# Substitutions in a minibinder against a DUF3800 protein

The target is a DUF3800 domain-containing protein from Streptosporangiaceae.

Target sequence: MNPPHFAYVDESMRVSSGLYLMAAVLVPPTCAEGYRAVLRGLLLRNQRRLHWRDEKDKRRVQLVEAIGALRPCGIVVIGTGLDRGRQERARRKCMERLLWELSNRDIGEVVFESRGPQLDASDRKMIDIMRIRSMLPDRIRAAWRNPIADPLVWMPDIVAGAASLAEIGEESLVKALGRGVLIERISID

Starting binder sequence: NENIIRTIIKLAKQLAPLLIKLYKSPKSGNGMSKEEIEEIIEQIIVYIVAIIILLKFLRREKKQ

The two are predicted to dock like this:
């Protein structure tokens, strides 16, 4: 019997384009150490983590090409129509859709990058509400990780970055990630 | 560069026991399931792909 997969999740925003993104990368446990090795090997000497926002265009291509060679499986939920005062609504809608999509997969744990105890607690409340409403099964656990401790949390950040560029017309990086990364669009309205 | 080389060596060292386990599987009669064999093969493939990716990145880093 194969152990269930882990889903590593991160969000991204492009407010100027009205976009909120939440990306999940599905990692089989047997592949996890290979993925970590690639991610750690991509670090520059002065880096402790990969972070899409801090990378220049040439570097972003290199990162996406390396990750795409691993043929990752993932889901990106893209919320359109984001207005400046509705970011929490956008997060809630994207997270609900993403977790519902993950519930249809062989996922045992969803791992978020920790944003501190207050924000993590807010995410826990949202997840608990989804369980009460039968939108997320109890078997799927949630966890929060420090990005310095686990490079796997860097993968969804890079995936979200590539997907964000596709939404404004630059599709080459999303295509390099491959067909295993599915994109779902929703309206924030 | 030294971090990349060290990582490649570590991955290569991890391949040997996986290959030995596959080689011995039919002869030992240890009864590995189809799922166990598939998991070992998948892990081997990921390690090989990871080594290839890291070698390509090492060459690009020298050229700047």
């Amino acid at each position: 019997m194969n152990p269930p997969h882990f889903a590593y999740v991160d969000e991204s925003m492009r407010v100027s384009s009205g976009l909120y993104l939440m990306a999940a990368v599905l990692v089989p446990p047997t592949c996890a150490e290979g993925y970590r090795a690639v991610l750690r090997g991509l670090l520059l000497r002065n880096q402790r983590r990969l972070h899409w926002r801090d990378e220049k265009d040439k570097r972003r291509v290199q990162l996406v090409e390396a990750i795409g060679a691993l043929r990752p499986c993932g889901i990106v939920v893209i919320g359109t129509g984001l207005d400046r005062g509705r970011q929490e609504r956008a997060r809630r809608k994207c997270m609900e859709r993403l977790l519902w999509e993950l519930s249809n997969r062989d996922i045992g744990e969803v791992v978020f990058e920790s944003r501190g105890p207050q924000l993590d607690a807010s995410d826990r409340k949202m997840i608990d509400i989804m369980r009460i409403r039968s939108m997320l099964p109890d078997r799927i656990r949630a966890a929060w990780r420090n990005p310095i401790a686990d490079p796997l949390v860097w993968m969804p950040d890079i995936v979200a970055g590539a997907a964000s560029l596709a939404e404004i017309g630059e599709e080459s990086l999303v295509k390099a990630l491959g067909r295993g990364v599915l994109i779902e669009r929703i309206s924030i309205d | 560069n030294e971090n990349i080389i060290r990582t490649i060596i570590k991955l290569a060292k991890q391949l040997a026991p996986l290959l030995i386990k596959l080689y011995k599987s039919p002869k030992s009669g240890n009864g590995m399931s189809k799922e166990e064999i598939e998991e070992i093969i998948e892990q081997i493939i990921v390690y090989i792909v990871a080594i290839i990716i890291l070698l390509k990145f090492l060459r690009r880093e020298k050229k700047q």

All structures and binding effects here are computed predictions, not experimental measurements.

## Design 1

What happens to binding when the binder carries Ala50Asp?

Predicted binding deteriorates relative to the reference, the best design so far, which remains the starting sequence. Ala50, on the binder's second helix, grazes target Gly34 and Val38, whereas the aspartate variant has no reliable placement. Burying a charge against this nonpolar patch is probably costly.

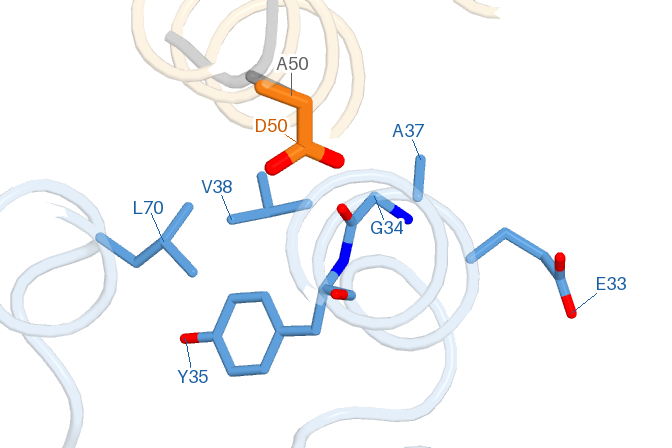
Ala50Asp overlaid on the reference pose, with the old side chain gray, the new one orange and target residues, including Gly34 and Val38, blue. These views use one predicted model apiece and draw its polar contacts as dashes; a bond that most other predictions lack is treated as absent in the text.

## Design 2

How does Tyr47Ser affect the bound state?

Its predicted stability is about the same, so the reference stays. Tyr47, on the second helix, rests against target Gly34, while serine makes no lasting contact. Contacts with target Gly41 and Leu70 and binder Arg60's salt bridge also disappear, leaving the level outcome unexplained.

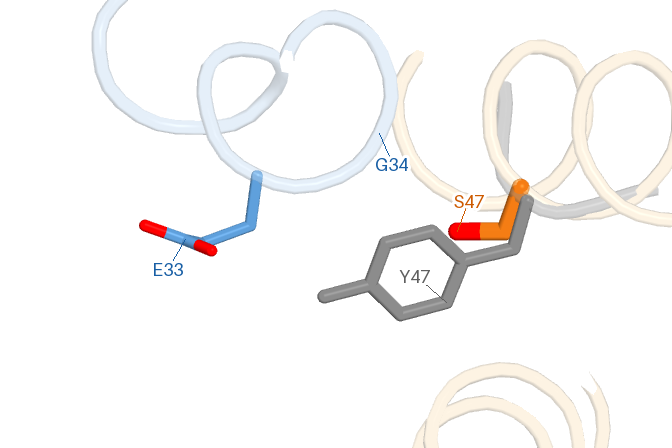
Tyr47Ser beside target Glu33 and Gly34.

## Design 3

Does Leu54Asp/Arg60Lys render the binder less effective?

No, it is predicted to be about equally effective, and is not adopted. On the second helix, Asp54 only brushes target Gly41, where leucine packed, and Lys60 loses the salt bridge to target Glu65. The binder shifts, losing first-helix contacts but gaining others at target Thr30, Val38 and Leu70, which may compensate.

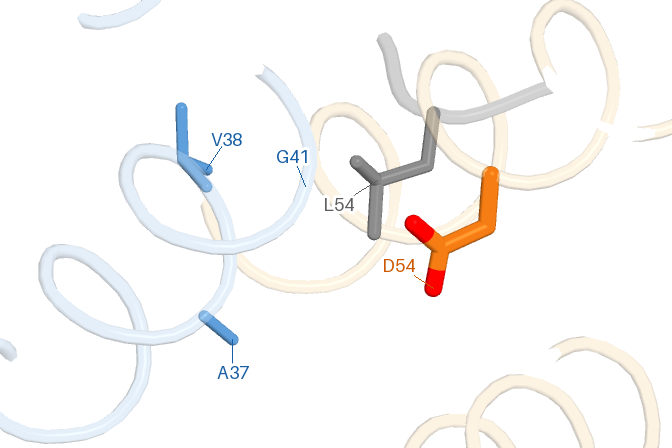
Leu54Asp near target Ala37, Val38 and Gly41.

## Design 4

Does the Ala50Ile variant still hold onto the target as well as before?

No, it is predicted to hold on less well, so alanine stays. Light contact with target Gly34 and Val38 gives way to an uncertain binding mode. Since both a charged and a hydrophobic replacement do worse, limited room is the likely common cause.

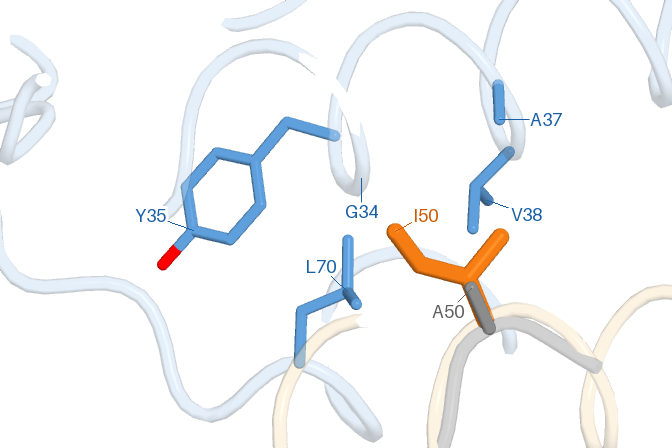
Ala50Ile overlaid on the reference pose, near target Gly34, Tyr35 and Val38.

## Design 5

Might Leu11Trp/Glu35Gly be expected to bind more poorly?

Yes, poorer binding is expected, and neither substitution is kept. In the reference, first-helix Leu11 lies against target Ala37, and second-helix Glu35 skims target Met1 and Asn2. The variant cannot be placed confidently. Tryptophan may crowd the interface, or glycine may loosen its helix.

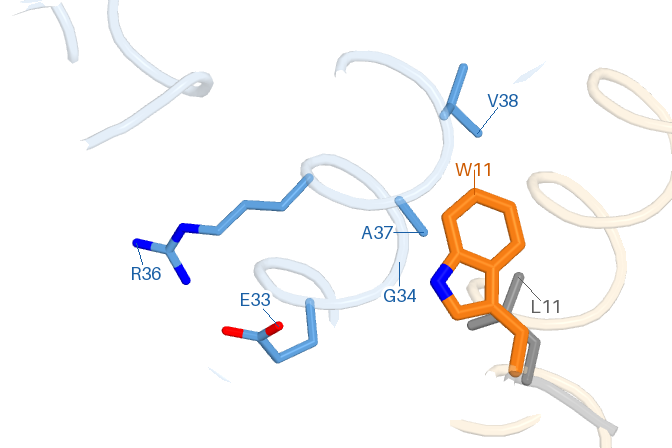
Leu11Trp overlaid on the reference pose, near target Gly34, Ala37 and Val38.

## Design 6

Should Leu11Phe go into the affinity-maturation round?

No, it is predicted to undermine binding. Leucine packs against target Ala37, but phenylalanine yields no dependable complex. This single substitution suggests that an aromatic ring fits poorly here, consistent with the tryptophan design.

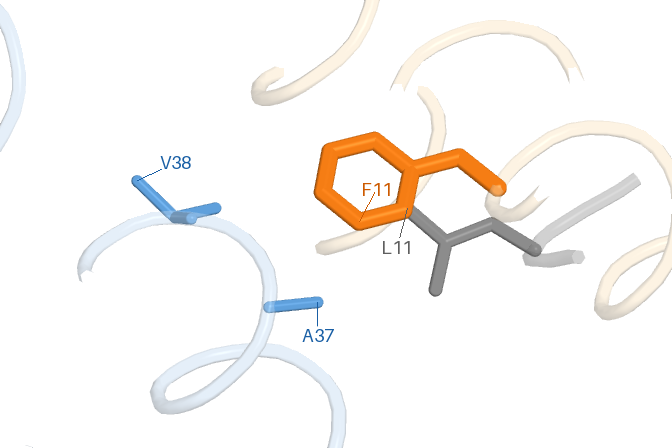
Leu11Phe beside target Ala37 and Val38.

## Design 7

What happens to binding when the binder carries Val49Phe/Ile53Tyr?

Binding is predicted to deteriorate, and the reference stands. On the second helix, Val49 meets target Leu70, while Ile53 nestles among target Val38, Ala66, Ala69 and Leu70. With both rings, no convincing placement emerges. They may overfill this hydrophobic patch, though neither can be blamed individually.

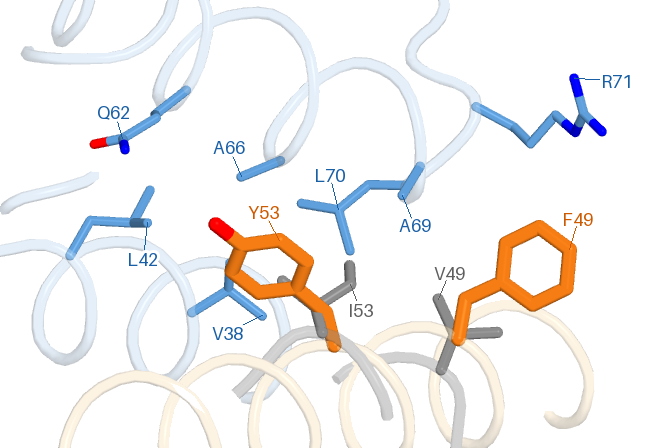
Val49Phe/Ile53Tyr among target Val38, Ala66, Ala69 and Leu70.

## Design 8

How would you characterise the impact of Gln43Arg on the bound state?

The modelled bound state is stabilised, and this design becomes the reference. Second-helix Gln43 hardly reaches target Thr30, whereas the longer arginine packs against it. Binder Glu42 trades target Cys31 for packing and a hydrogen bond with Thr30, binder Tyr47 gains target Glu33, and binder Glu39 leaves target Asn2. A closer fit around Thr30 plausibly explains the gain.

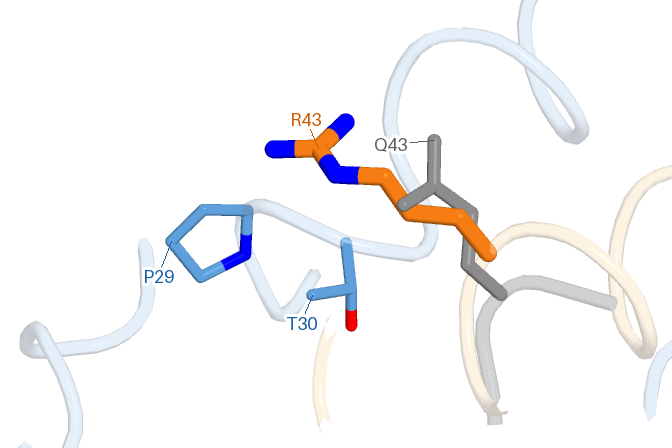
Gln43Arg beside target Pro29 and Thr30.

## Design 9

Does Val46Thr make the binder less effective?

No, it is predicted to be more effective, and threonine joins the reference. Valine on the second helix contacts target Cys31 and Tyr35; threonine keeps both and adds Gly34. Similar in shape but with a hydroxyl replacing a methyl, it may sit more comfortably by glycine's exposed backbone.

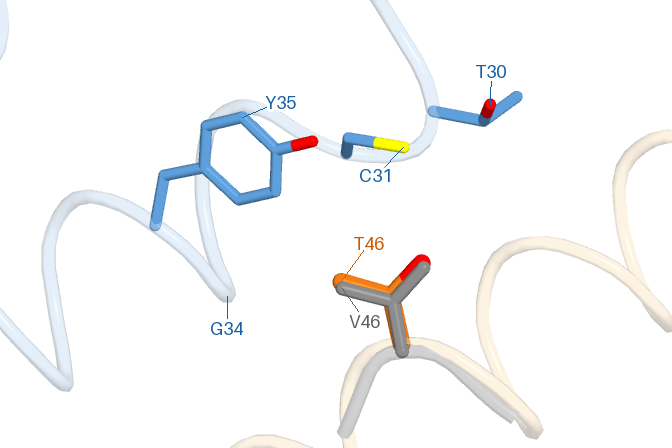
Val46Thr against target Cys31, Gly34 and Tyr35.

## Design 10

Does the Glu39Pro/Arg43Asn variant hold onto the target as well as the reference?

No, its predicted hold is far weaker, and it is dropped. Asn43 still packs against target Thr30, but Pro39 only grazes it, where glutamate packed. Binder Glu42 loses Thr30, and binder Asn3 loses its hydrogen bond to target Arg40's backbone. Proline may distort the second helix, although the shorter asparagine could also contribute.

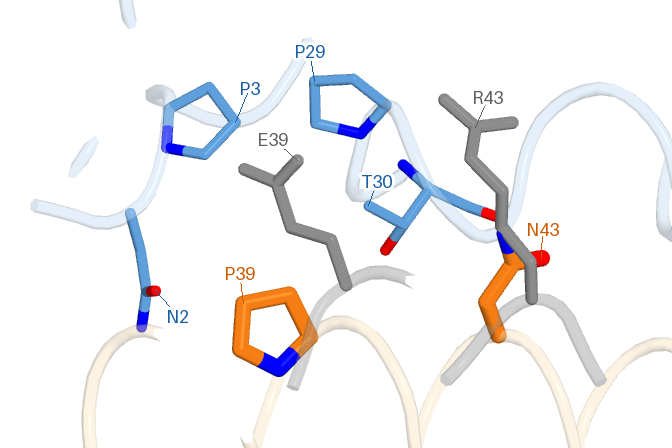
Glu39Pro/Arg43Asn near target Asn2 and Thr30.

## Design 11

Might Ile4Ala/Ile20Glu be expected to bind more poorly?

No, better binding is expected, and both first-helix substitutions enter the reference. Ile4 merely brushes target Gly41, whereas Ala4 forms a backbone-to-backbone hydrogen bond with it. Binder Asn3 switches its hydrogen bond to target Leu43's backbone, and binder Leu54 gains target Val38. A smaller side chain may allow a closer approach. Position 20 makes no stable target contact either way, but could contribute indirectly.

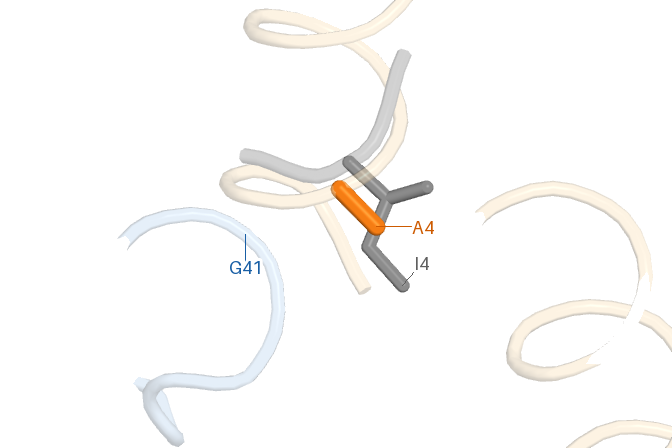
Ile4Ala beside target Gly41.

## Design 12

Should Glu61Leu go into affinity maturation?

It is optional: predicted binding is essentially unaffected, and the reference keeps glutamate. Near the end of the second helix, a glancing contact with target Leu44 becomes one with target Gln62. The leucine probably buries too little surface to matter.

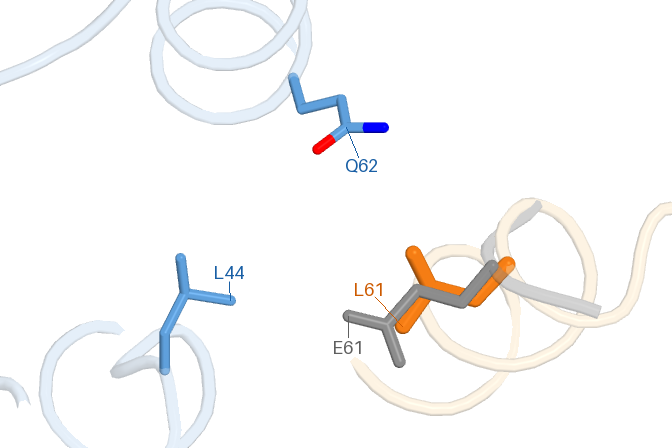
Glu61Leu near target Leu44 and Gln62.

## Design 13

What happens to binding with Arg43Leu/Ile53Met?

Predicted binding deteriorates sharply, so both are discarded. Arg43 lies against target Thr30 and Ile53 fills the target's hydrophobic patch, but the variant finds no trustworthy position. Leucine lacks arginine's reach and charge, and flexible methionine may fit less snugly than isoleucine; their effects cannot be separated.

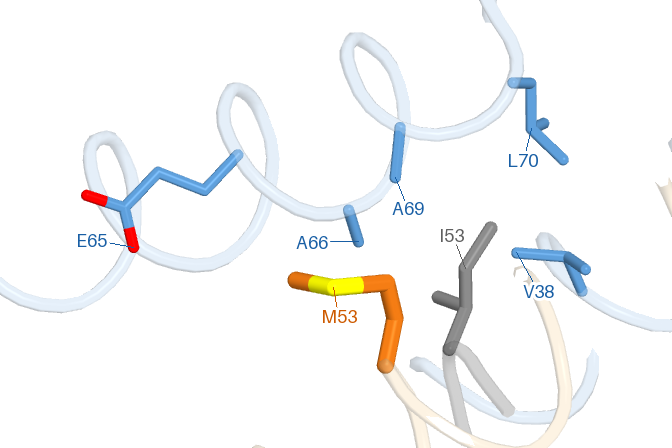
Ile53Met among target Val38, Ala66, Ala69 and Leu70.

## Design 14

What impact does Glu39Gln have on the bound state?

Its computed stability is about the same, and the reference is retained. Both side chains rest on target Thr30, suggesting that the charge is dispensable. Binder Glu42 gains contact with target Cys31, while binder Arg43 loses Thr30.

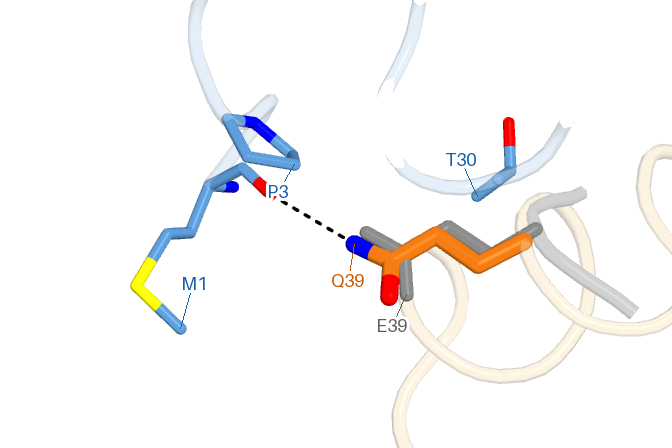
Glu39Gln near target Met1, Pro3 and Thr30.

## Design 15

Does Thr46Ile/Leu54Gly render the binder less effective?

Yes, far less effective by prediction, and neither is kept. Thr46 covers target Cys31, Gly34 and Tyr35, and Leu54 covers target Val38 and Gly41; the variant has no well-defined binding mode. Isoleucine may crowd the former site, while glycine removes the side chain at the latter and may weaken the helix.

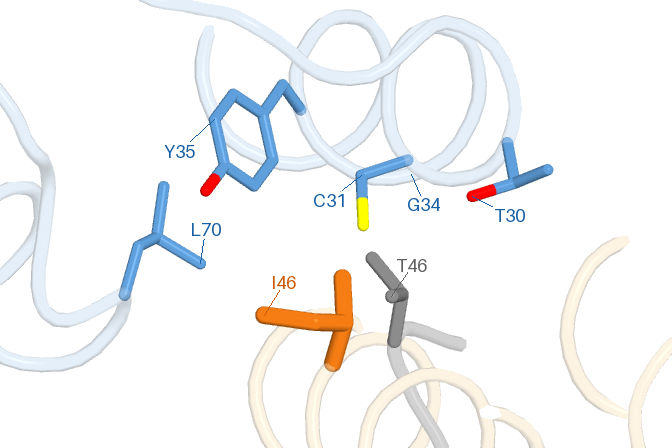
Thr46Ile near target Cys31, Gly34 and Tyr35.

## Design 16

Does the Leu11Val/Glu42Gln variant still hold on as well?

Yes, about as well in the prediction, leaving the reference unchanged. The shorter Val11 retains only a light touch on target Ala37. Gln42, on the second helix, keeps glutamate's packing against target Thr30 without the hydrogen bond, so that bond appears nonessential.

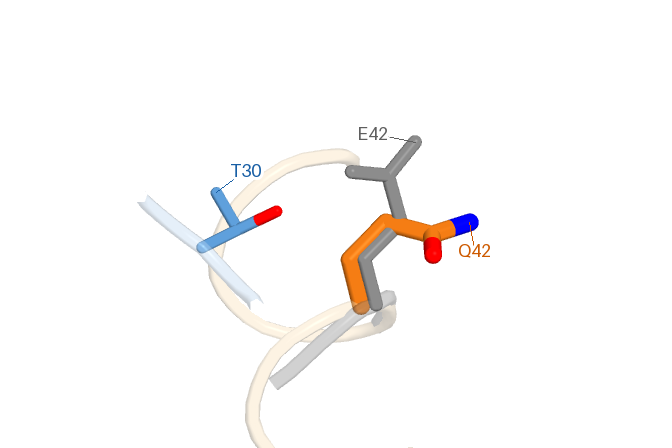
Glu42Gln beside target Thr30.

## Design 17

Might Tyr47His/Leu54Phe bind more poorly?

Yes, much poorer binding is expected, and the design is set aside. His47 gives up tyrosine's packing against target Glu33 and Gly34, only skimming the latter. Phe54 keeps target Val38 and Gly41 and adds Leu42, but binder Ala4 loses its backbone hydrogen bond. The bulkier ring may displace the first helix, though losing tyrosine could also matter.

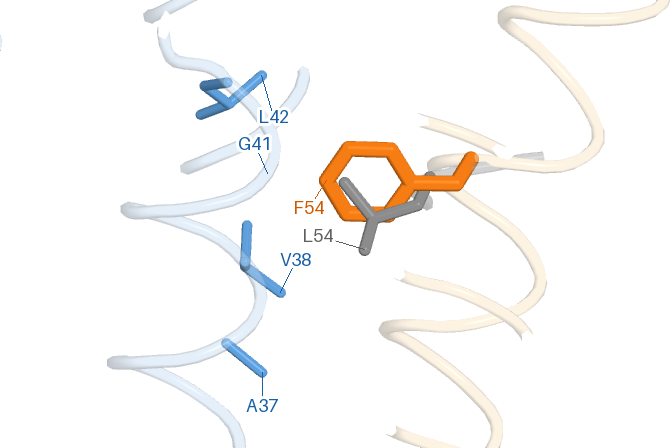
Leu54Phe against target Val38, Gly41 and Leu42.

## Design 18

Should Thr7Ala/Phe57Tyr go into the affinity-maturation round?

Yes, it is predicted to boost binding and becomes the reference. Second-helix Tyr57 keeps phenylalanine's contact with target Leu42, adds target Gln62 and hydrogen-bonds to target Arg59. First-helix Ala7 rests on target Ala37, as threonine did. Binder Ala4 and Ala50 gain packing, while Thr46 and Ile53 lose some. The added hydroxyl and the smaller residue at position 7 may both help.

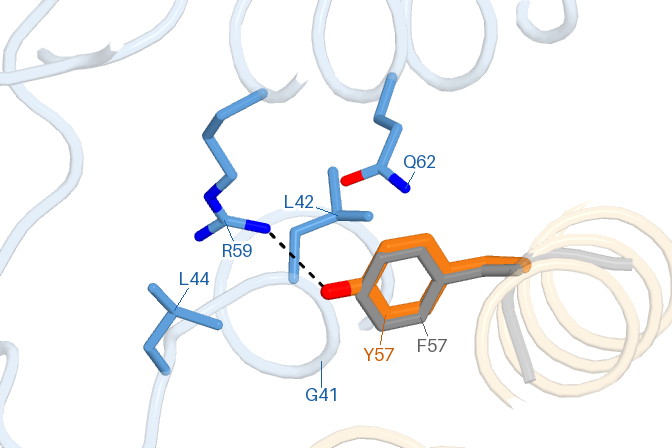
Phe57Tyr among target Leu42, Arg59 and Gln62.

## What does this target want from a binder?

The best design carries Ile4Ala/Thr7Ala/Ile20Glu/Gln43Arg/Val46Thr/Phe57Tyr. It is predicted to bind far better than the start, with a confidently modelled interface.

Final sequence: NENAIRAIIKLAKQLAPLLEKLYKSPKSGNGMSKEEIEEIIERIITYIVAIIILLKYLRREKKQ

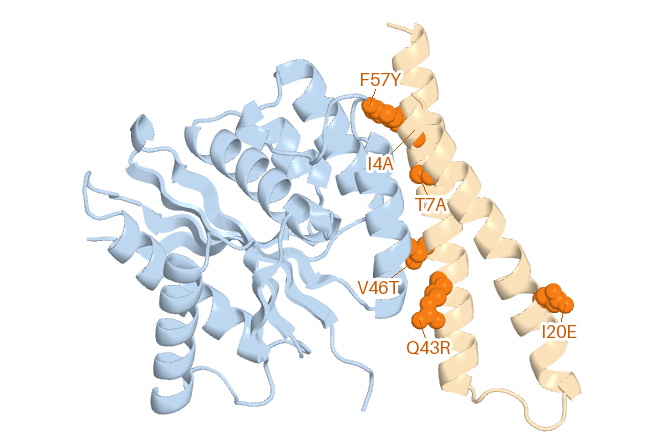
The final complex, with the target pale blue, the binder pale orange and substituted side chains as orange spheres.

The predictions favor small side chains facing the target helix that bears Gly34, Ala37 and Gly41: alanine at binder positions 4, 7 and 50, and threonine at 46. Aliphatic residues supply hydrophobic packing, with binder Leu11 on target Ala37, Ile53 on target Ala66, Ala69 and Leu70, and Leu54 on target Val38 and Gly41.

Around this core, they favor binder Arg43 against target Thr30 and a design whose Tyr57 both packs and hydrogen-bonds. Binder Glu2 and Arg60 form salt bridges with target Arg45 and Glu65, respectively, although the latter bridge seems dispensable.

They disfavor larger residues at binder position 50 and aromatic rings at 11. Less certainly, because the substitutions came in pairs, they also argue against replacing Ile53, adding bulk at 46, 49 or 54, and putting proline or glycine into the second helix.